# Tuning a minibinder against a bacterial HNH endonuclease

The most distinctive residue at this site on the bacterial HNH endonuclease was a strand arginine, which offered a binder both a charged tip to pair with and a long stem to lean against.

Target sequence: MPIRAENRYFYPIDWPQLSRTIRFKRAKGRCETCGRRHLARVRVLPDGRWIDLAVGDAWRDRRGRHSAWPDIIEVSRGKISVVVLACCHRDRDPVNNHISNLAAWCQWCNLDADRPSQRRRAGMTIKMRRSIGDLFSGPYRRW

Starting 63-residue minibinder: SLEELLDEAMKENGDSDVIKVRLPDVEDGEELEVVFAGLPDFSKDEMLEILEEIKKEYVAPNQ

Predicted structure:
């Protein structure tokens, strides 16, 4: 059941090969926004900070920049997840399959990109953006 | 089995862009949460391949 029926008409027949090329040849298995490695175990805090548990040398923010180290209580609120890269459309238009419009994104960066209406209401959604970080594993898209 | 877990997750999230599967994590007794976001990029067979690789690497300590 991979492709929603309404989106099926927009995806090219060779999409699996194109997706693999973008994710693993161009992006070399890393999210093109935050740098998370495909299939890495990461700990992710409710505020979006994360650390790669195999490499373990720095905590990073949602964009992959170095960030402050959490205290023990903050770490205990984190979840361990495995990074899964998807091939995503940057402008969210599934008809535009130029490789410049395709991105290899981890689940966190993909979901952040899917919320343009929430970004337009940024003043109203500052708490919601923090909660979305907490609720990444919650019911936002029927978890 | 992984296929049964995936089938249950797909049934529960059938009209969602996100499928979430929880695997037992052998370290600390925590669960590993695997999230397939950005559907429809993944076929069921590809999701099973990814879950099998994750299980092999992180979940099956019973050597």
């Amino acid at each position: 059941m991979p492709i929603r029926a309404e989106n099926r008409y927009f995806y090219p027949i060779d999409w699996p090969q194109l997706s693999r090329t973008i994710r693993f040849k161009r992006a070399k298995g890393r999210c093109e926004t935050c740098g998370r490695r495909h299939l890495a175990r990461v700990r992710v805090l409710p505020d979006g900070r994360w650390i790669d548990l195999a490499v373990g040398d720095a905590w990073r923010d949602r964009r992959g920049r170095h960030s402050a180290w959490p205290d023990i209580i903050e770490v205990s609120r984190g979840k361990i997840s495995v990074v899964v890269l998807a091939c995503c459309h940057r402008d969210r238009d599934p008809v535009n399959n130029h490789i410049s419009n395709l991105a290899a994104w981890c689940q966190w960066c993909n979901l952040d990109a899917d919320r343009p209406s929430q970004r337009r209401r940024a003043g109203m959604t500052i708490k919601m953006r923090r909660s979305i970080g907490d609720l990444f594993s919650g019911p936002y898209r029927r978890w | 089995s992984l296929e049964e877990l995936l089938d249950e997750a797909m049934k529960e999230n059938g009209d969602s862009d996100v499928i979430k599967v929880r695997l037992p994590d052998v370290e600390d007794g925590e669960e590993l949460e695997v999230v397939f976001a950005g559907l429809p990029d993944f076929s069921k067979d590809e999701m099973l391949e990814i879950l099998e690789e994750i299980k092999k690497e992180y979940v099956a300590p019973n050597q």

All structures here were model-generated, and the binding effects were predicted from them, not measured.

That arginine, target Arg41, began in salt bridges with binder Asp25 and Glu27, with binder Leu32 and Tyr58 resting against it. Nearby, the binder's second strand paired with the backbone of target Ile80 and Val82. Below, residues belong to the binder unless marked as the target's.

## Round 1

Here's what serine 16 to glutamine and isoleucine 50 to histidine did: they lowered predicted affinity, so the starting design stayed. Loop position 16 had no stable contact either way. Ile50, on the second helix, had covered target Val84, whereas the more polar histidine only grazed it, probably weakening a hydrophobic contact.

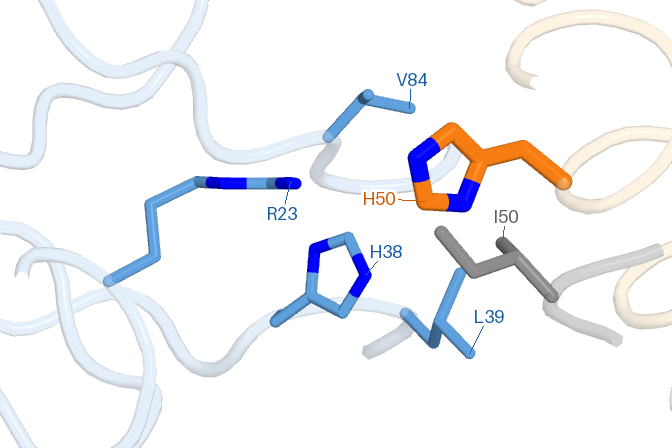
Isoleucine 50 to histidine, with the old side chain gray, the new one orange, and target Arg23, His38, Leu39 and Val84 blue. Each close-up shows one of several predicted models, with close polar atoms joined by dashes; a bond that most other predictions lack is treated as absent in the text.

## Round 2

Applied to the running best, lysine 20 to tyrosine and leucine 32 to lysine disfavored predicted binding. Tyr20 found target Arg129, but strand position 32 stopped packing against target Arg41 and Val82 and placed a positive charge beside that arginine. Repulsion and lost packing plausibly outweighed the gain.

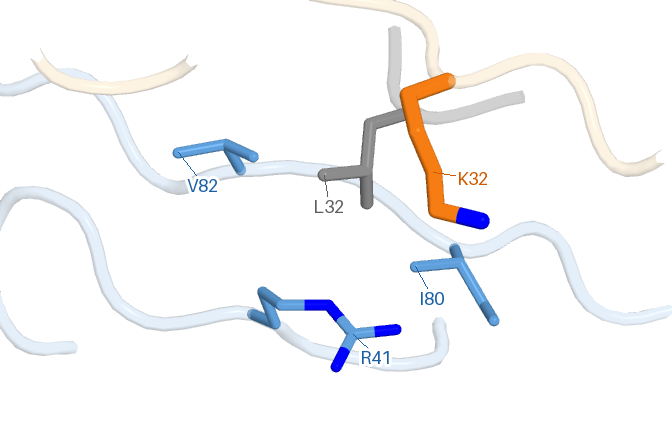
Leucine 32 to lysine, with target Arg41, Ile80 and Val82.

## Round 3

With glutamate 30 to serine and tyrosine 58 to histidine, modelled binding weakened. Loop position 30 lost its salt bridge to target Arg43. On the second helix, His58 kept the hydrogen bond to the backbone of target Leu39 but no longer reached target Val82. The binder shifted, losing the strand pairing at Glu33.

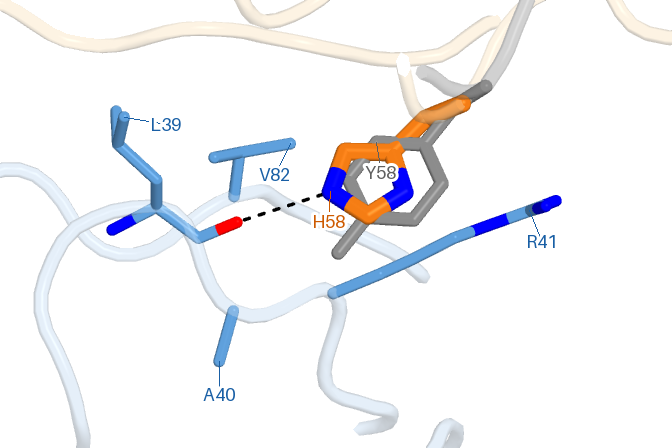
Tyrosine 58 to histidine, with target Leu39, Ala40, Arg41 and Val82.

## Round 4

Predicted binding by the variant with proline 40 to alanine and isoleucine 54 to valine surpassed that of the running best, and both mutations were carried forward. Loop residue Ala40 only brushed target Tyr11, where proline had packed. Helix residue Val54 kept target Val82 but lost target Leu39. The binder repositioned, and these thinner contacts did not explain the gain.

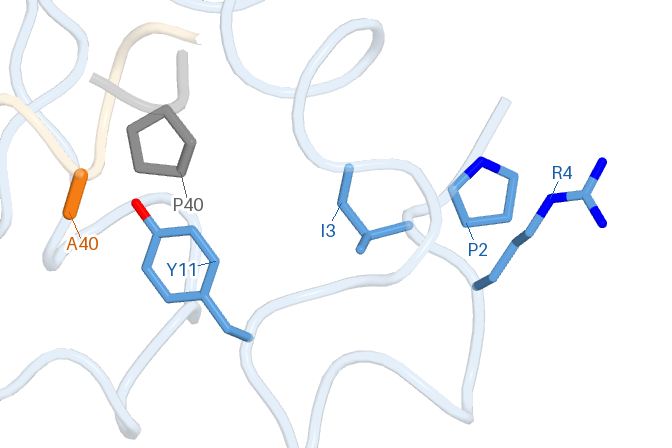
Proline 40 to alanine, with target Pro2, Ile3, Arg4 and Tyr11.

## Round 5

The binder with glutamate 46 to phenylalanine and tyrosine 58 to valine was predicted to underperform the running best by a wide margin. Helix position 46 gained packing against target Arg23. However, Val58 lost target Val82 and the hydrogen bonds to the backbone of target Leu39 and Arg41, which a side chain without a polar group cannot make.

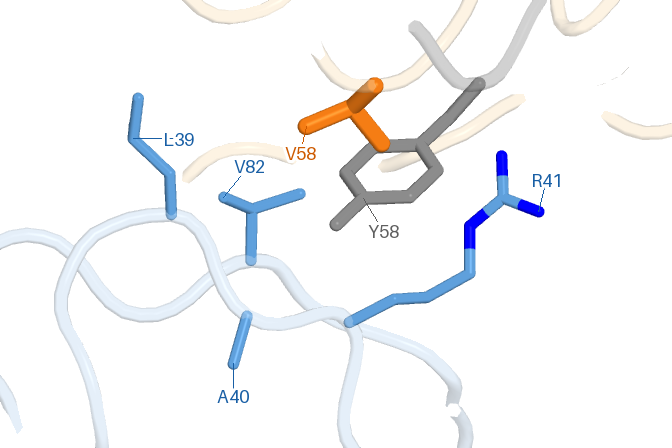
Tyrosine 58 to valine, with target Leu39, Ala40, Arg41 and Val82.

## Round 6

Serine 16 to alanine and tyrosine 58 to tryptophan sharply lowered predicted affinity. Position 16 still made no lasting contact. Trp58 merely skimmed target Arg41, giving up tyrosine's hydrogen bonds and packing, which suggested that being aromatic was not enough here.

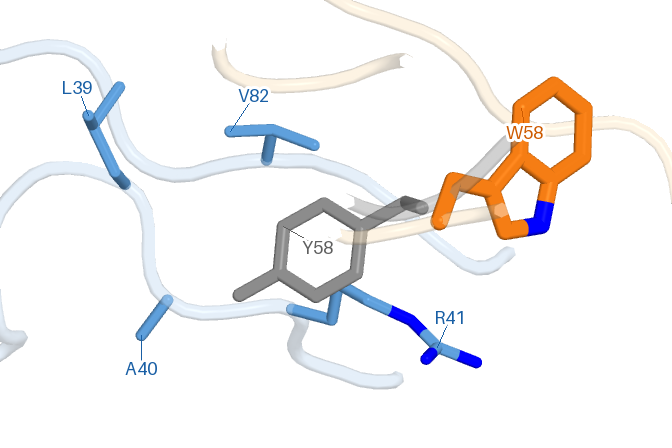
Tyrosine 58 to tryptophan, with target Leu39, Ala40, Arg41 and Val82.

## Round 7

Applied to the running best, serine 16 to aspartate and glutamate 46 to methionine disfavored computed binding. Asp16 found no partner, while Met46 newly rested on target Trp15. The binder moved, separating Val34 from target Val82 and Glu53 from target Leu39, perhaps a poor trade.

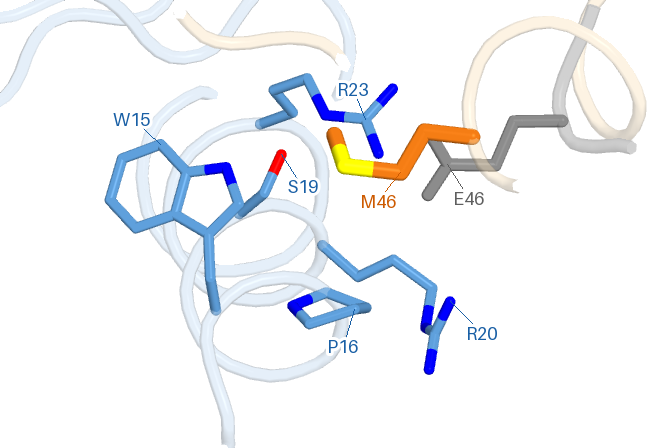
Glutamate 46 to methionine, with target Trp15, Ser19, Arg20 and Arg23.

## Round 8

With glutamate 30 to aspartate and glutamate 33 to leucine, predicted binding weakened. Leu33 preserved the strand pairing, which uses backbone atoms, but added no packing. The shorter Asp30 lost glutamate's contact with target Ile80, one possible cause of the decline.

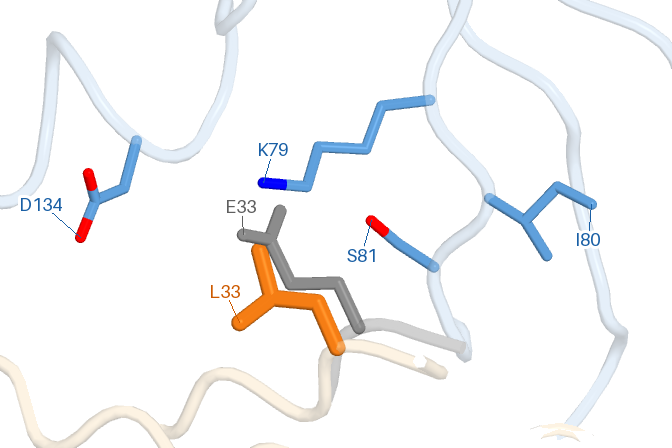
Glutamate 33 to leucine, with target Lys79, Ile80, Ser81 and Asp134.

## Round 9

Modelled binding by the variant with glycine 38 to glutamate and glutamate 46 to alanine resembled that of the running best, so neither was kept. Loop residue Glu38 hydrogen-bonded to target Asn110, which glycine had only brushed, and lay against target Ala86 and Cys88. Position 46 had no stable contact before or after. Asp41 also gained polar contacts, but the cost of burying charged groups may have offset these additions.

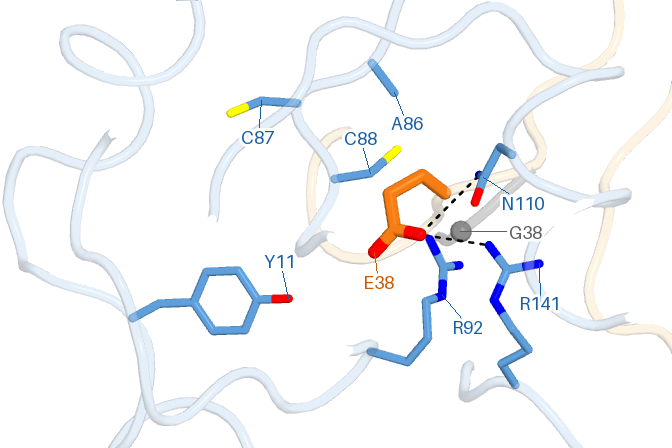
Glycine 38 to glutamate, with target Ala86, Cys87, Cys88 and Asn110.

## Round 10

The binder with glutamate 27 to leucine and leucine 32 to phenylalanine underperformed the running best in the prediction. Both mutations withdrew a contact from target Arg41: Leu27 could not form the loop's salt bridge, and Phe32 packed only against target Ile80 and Val82. Either loss could have mattered.

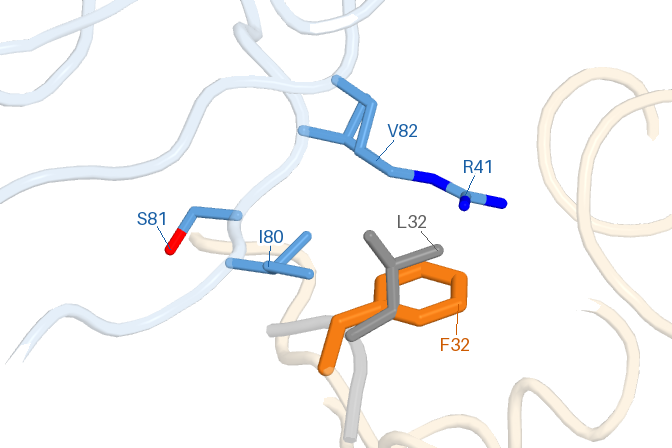
Leucine 32 to phenylalanine, with target Arg41, Ile80, Ser81 and Val82.

## Round 11

Here's what glutamate 30 to isoleucine and tyrosine 58 to tryptophan did: they greatly lowered predicted affinity. Ile30 lost contact with target Ile80. Trp58 did pack this time, against target Arg41 and Ile80, but again lacked tyrosine's hydrogen bonds. Glu27's salt bridge, Ile50's packing and part of the strand pairing also went, possibly because the bulkier ring displaced the binder.

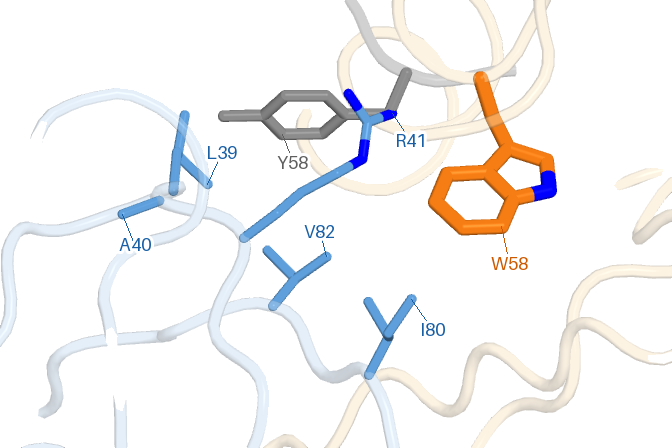
Tyrosine 58 to tryptophan, with target Leu39, Arg41, Ile80 and Val82.

## Round 12

Applied to the running best, glutamate 31 to isoleucine and glutamate 33 to tyrosine favored predicted binding, and both were kept. Position 31 still only grazed target Ile80. Tyr33 retained the backbone pairing and added packing against target Lys79 and Ser81. A broad ring suits lying across a neighboring strand, although isoleucine's preference for strands may also have helped.

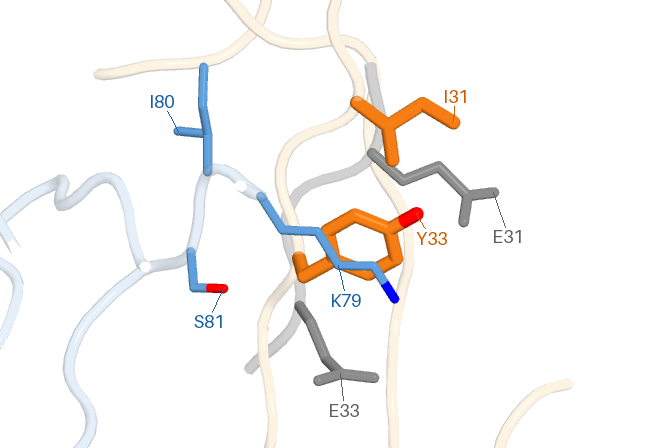
Glutamate 33 to tyrosine and glutamate 31 to isoleucine, with target Lys79, Ile80 and Ser81.

## Round 13

With glycine 38 to alanine and aspartate 41 to methionine, computed binding weakened. Loop residue Asp41 had been hydrogen-bonding to target Trp15, Ser19 and the Cys87 backbone. Methionine replaced none of those bonds, a likely cost, while Ala38 lost glycine's faint contact with target Asn110.

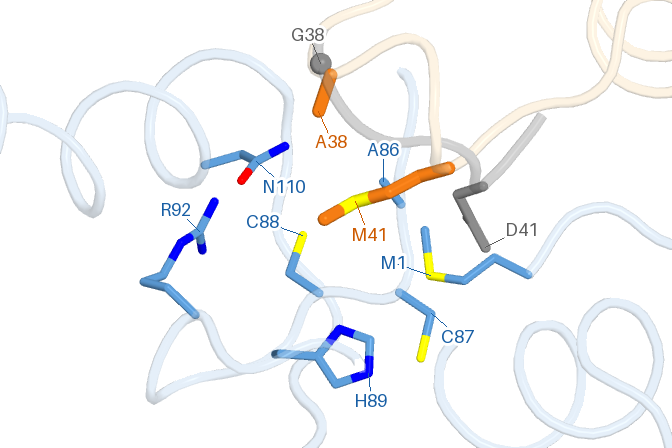
Aspartate 41 to methionine and glycine 38 to alanine, with target Met1, Ala86, Cys87 and Asn110.

## Round 14

Predicted binding by the variant with isoleucine 19 to leucine and serine 43 to threonine surpassed that of the running best, and both were carried forward. Neither strand position 19 nor loop position 43 held a stable target contact before or after. The pose changed, but direct contacts offered no explanation.

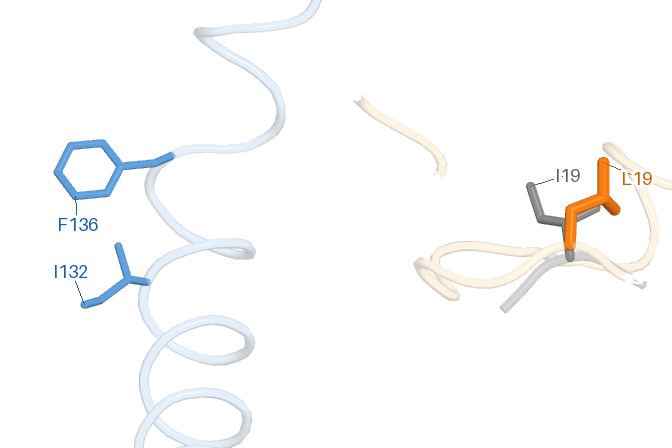
Isoleucine 19 to leucine, with target Ile132 and Phe136.

## Round 15

The binder with aspartate 25 to asparagine and aspartate 28 to threonine was predicted to underperform the running best. Neutral Asn25 lost the salt bridge to target Arg41 and the packing against target Ile80, while position 28 had no partner either way. Glu27 also let go of target Arg41 and Arg43, suggesting that this loop's negative charge had helped hold it in place.

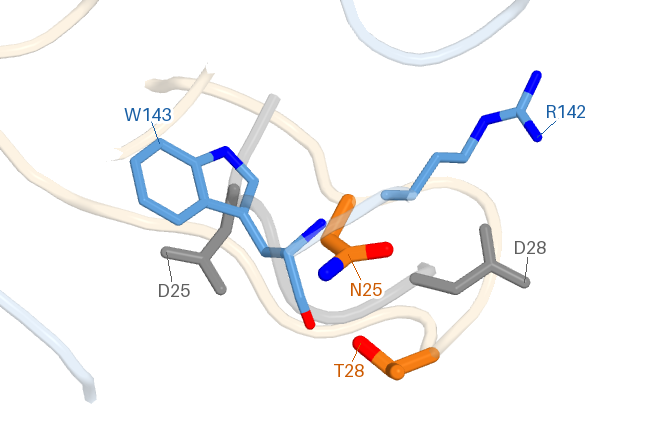
Aspartate 25 to asparagine and aspartate 28 to threonine, with target Arg142 and Trp143 and the old binder overlaid on the new pose.

## Round 16

Valine 18 to tryptophan and aspartate 25 to glutamate steeply lowered predicted affinity. On the first strand, valine had hardly reached target Leu111, whereas Trp18 nestled against target Gln107, Leu111, Ser131 and Leu135. Yet Glu25 lost aspartate's contacts despite keeping its charge, and Glu27, Leu32 and Tyr33 shed contacts too. Side-chain length at 25 may have mattered, though tryptophan's bulk could also have been responsible.

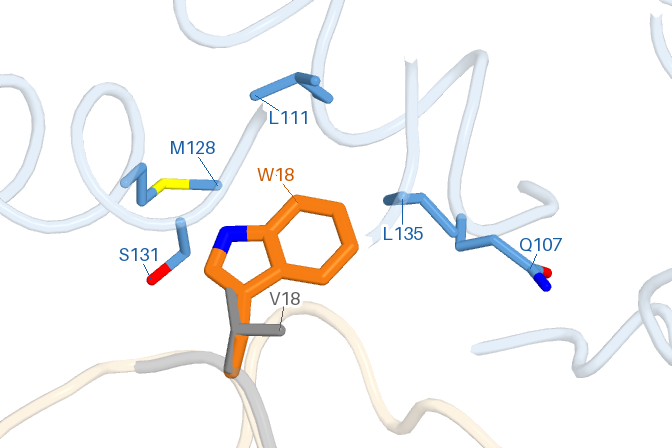
Valine 18 to tryptophan, with target Gln107, Leu111, Ser131 and Leu135 and the old binder overlaid on the new pose.

## Round 17

Applied to the running best, valine 35 to threonine and phenylalanine 42 to leucine strongly disfavored predicted binding. Strand position 35 traded packing against target Gln107 for a backbone hydrogen bond. Loop residue Leu42 kept target Ala86 and gained a backbone bond to target Ile3, but lost target Val84. Reduced packing may have unseated the binder, since Asp25 and Glu27 both parted from target Arg41.

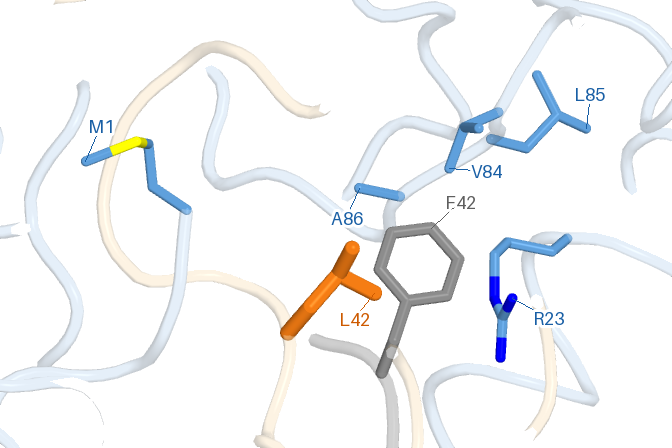
Phenylalanine 42 to leucine, with target Arg23, Val84, Leu85 and Ala86.

## What this target wants

The best design came from round 14 and also carried the mutations of rounds 4 and 12. Its predicted binding was far better than the starting design's, and its interface was modelled with confidence.

Final sequence: SLEELLDEAMKENGDSDVLKVRLPDVEDGEILYVVFAGLADFTKDEMLEILEEVKKEYVAPNQ

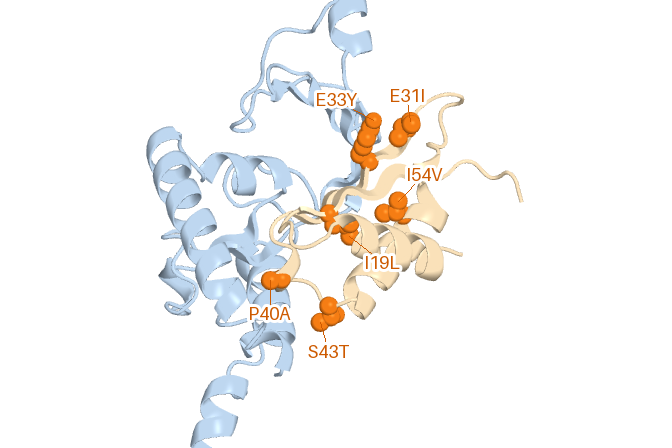
The final complex, with the target pale blue, the binder pale orange and the mutated side chains as orange spheres.

Because mutations came in pairs, the preferences at single positions remain inferences. The predictions favored surrounding target Arg41 with acidic Asp25 and Glu27, aliphatic Leu32, and Tyr58. Of the residues tried at 58, only tyrosine both hydrogen-bonded to the target backbone and covered target Val82.

They also favored a strand paired with target Ile80 and Val82 and carrying Ile31 and Tyr33, hydrophobic Phe42 and Ile50 over target Val84, and a short polar Asp41 near target Trp15. Ala40 with Val54, and Leu19 with Thr43, helped for reasons the contacts left unclear.

The predictions argued against replacing Tyr58, neutralizing the acidic loop, putting positive charge beside target Arg41, or uncovering target Val84. New hydrophobic contacts at the margins did not rescue designs that lost these central ones.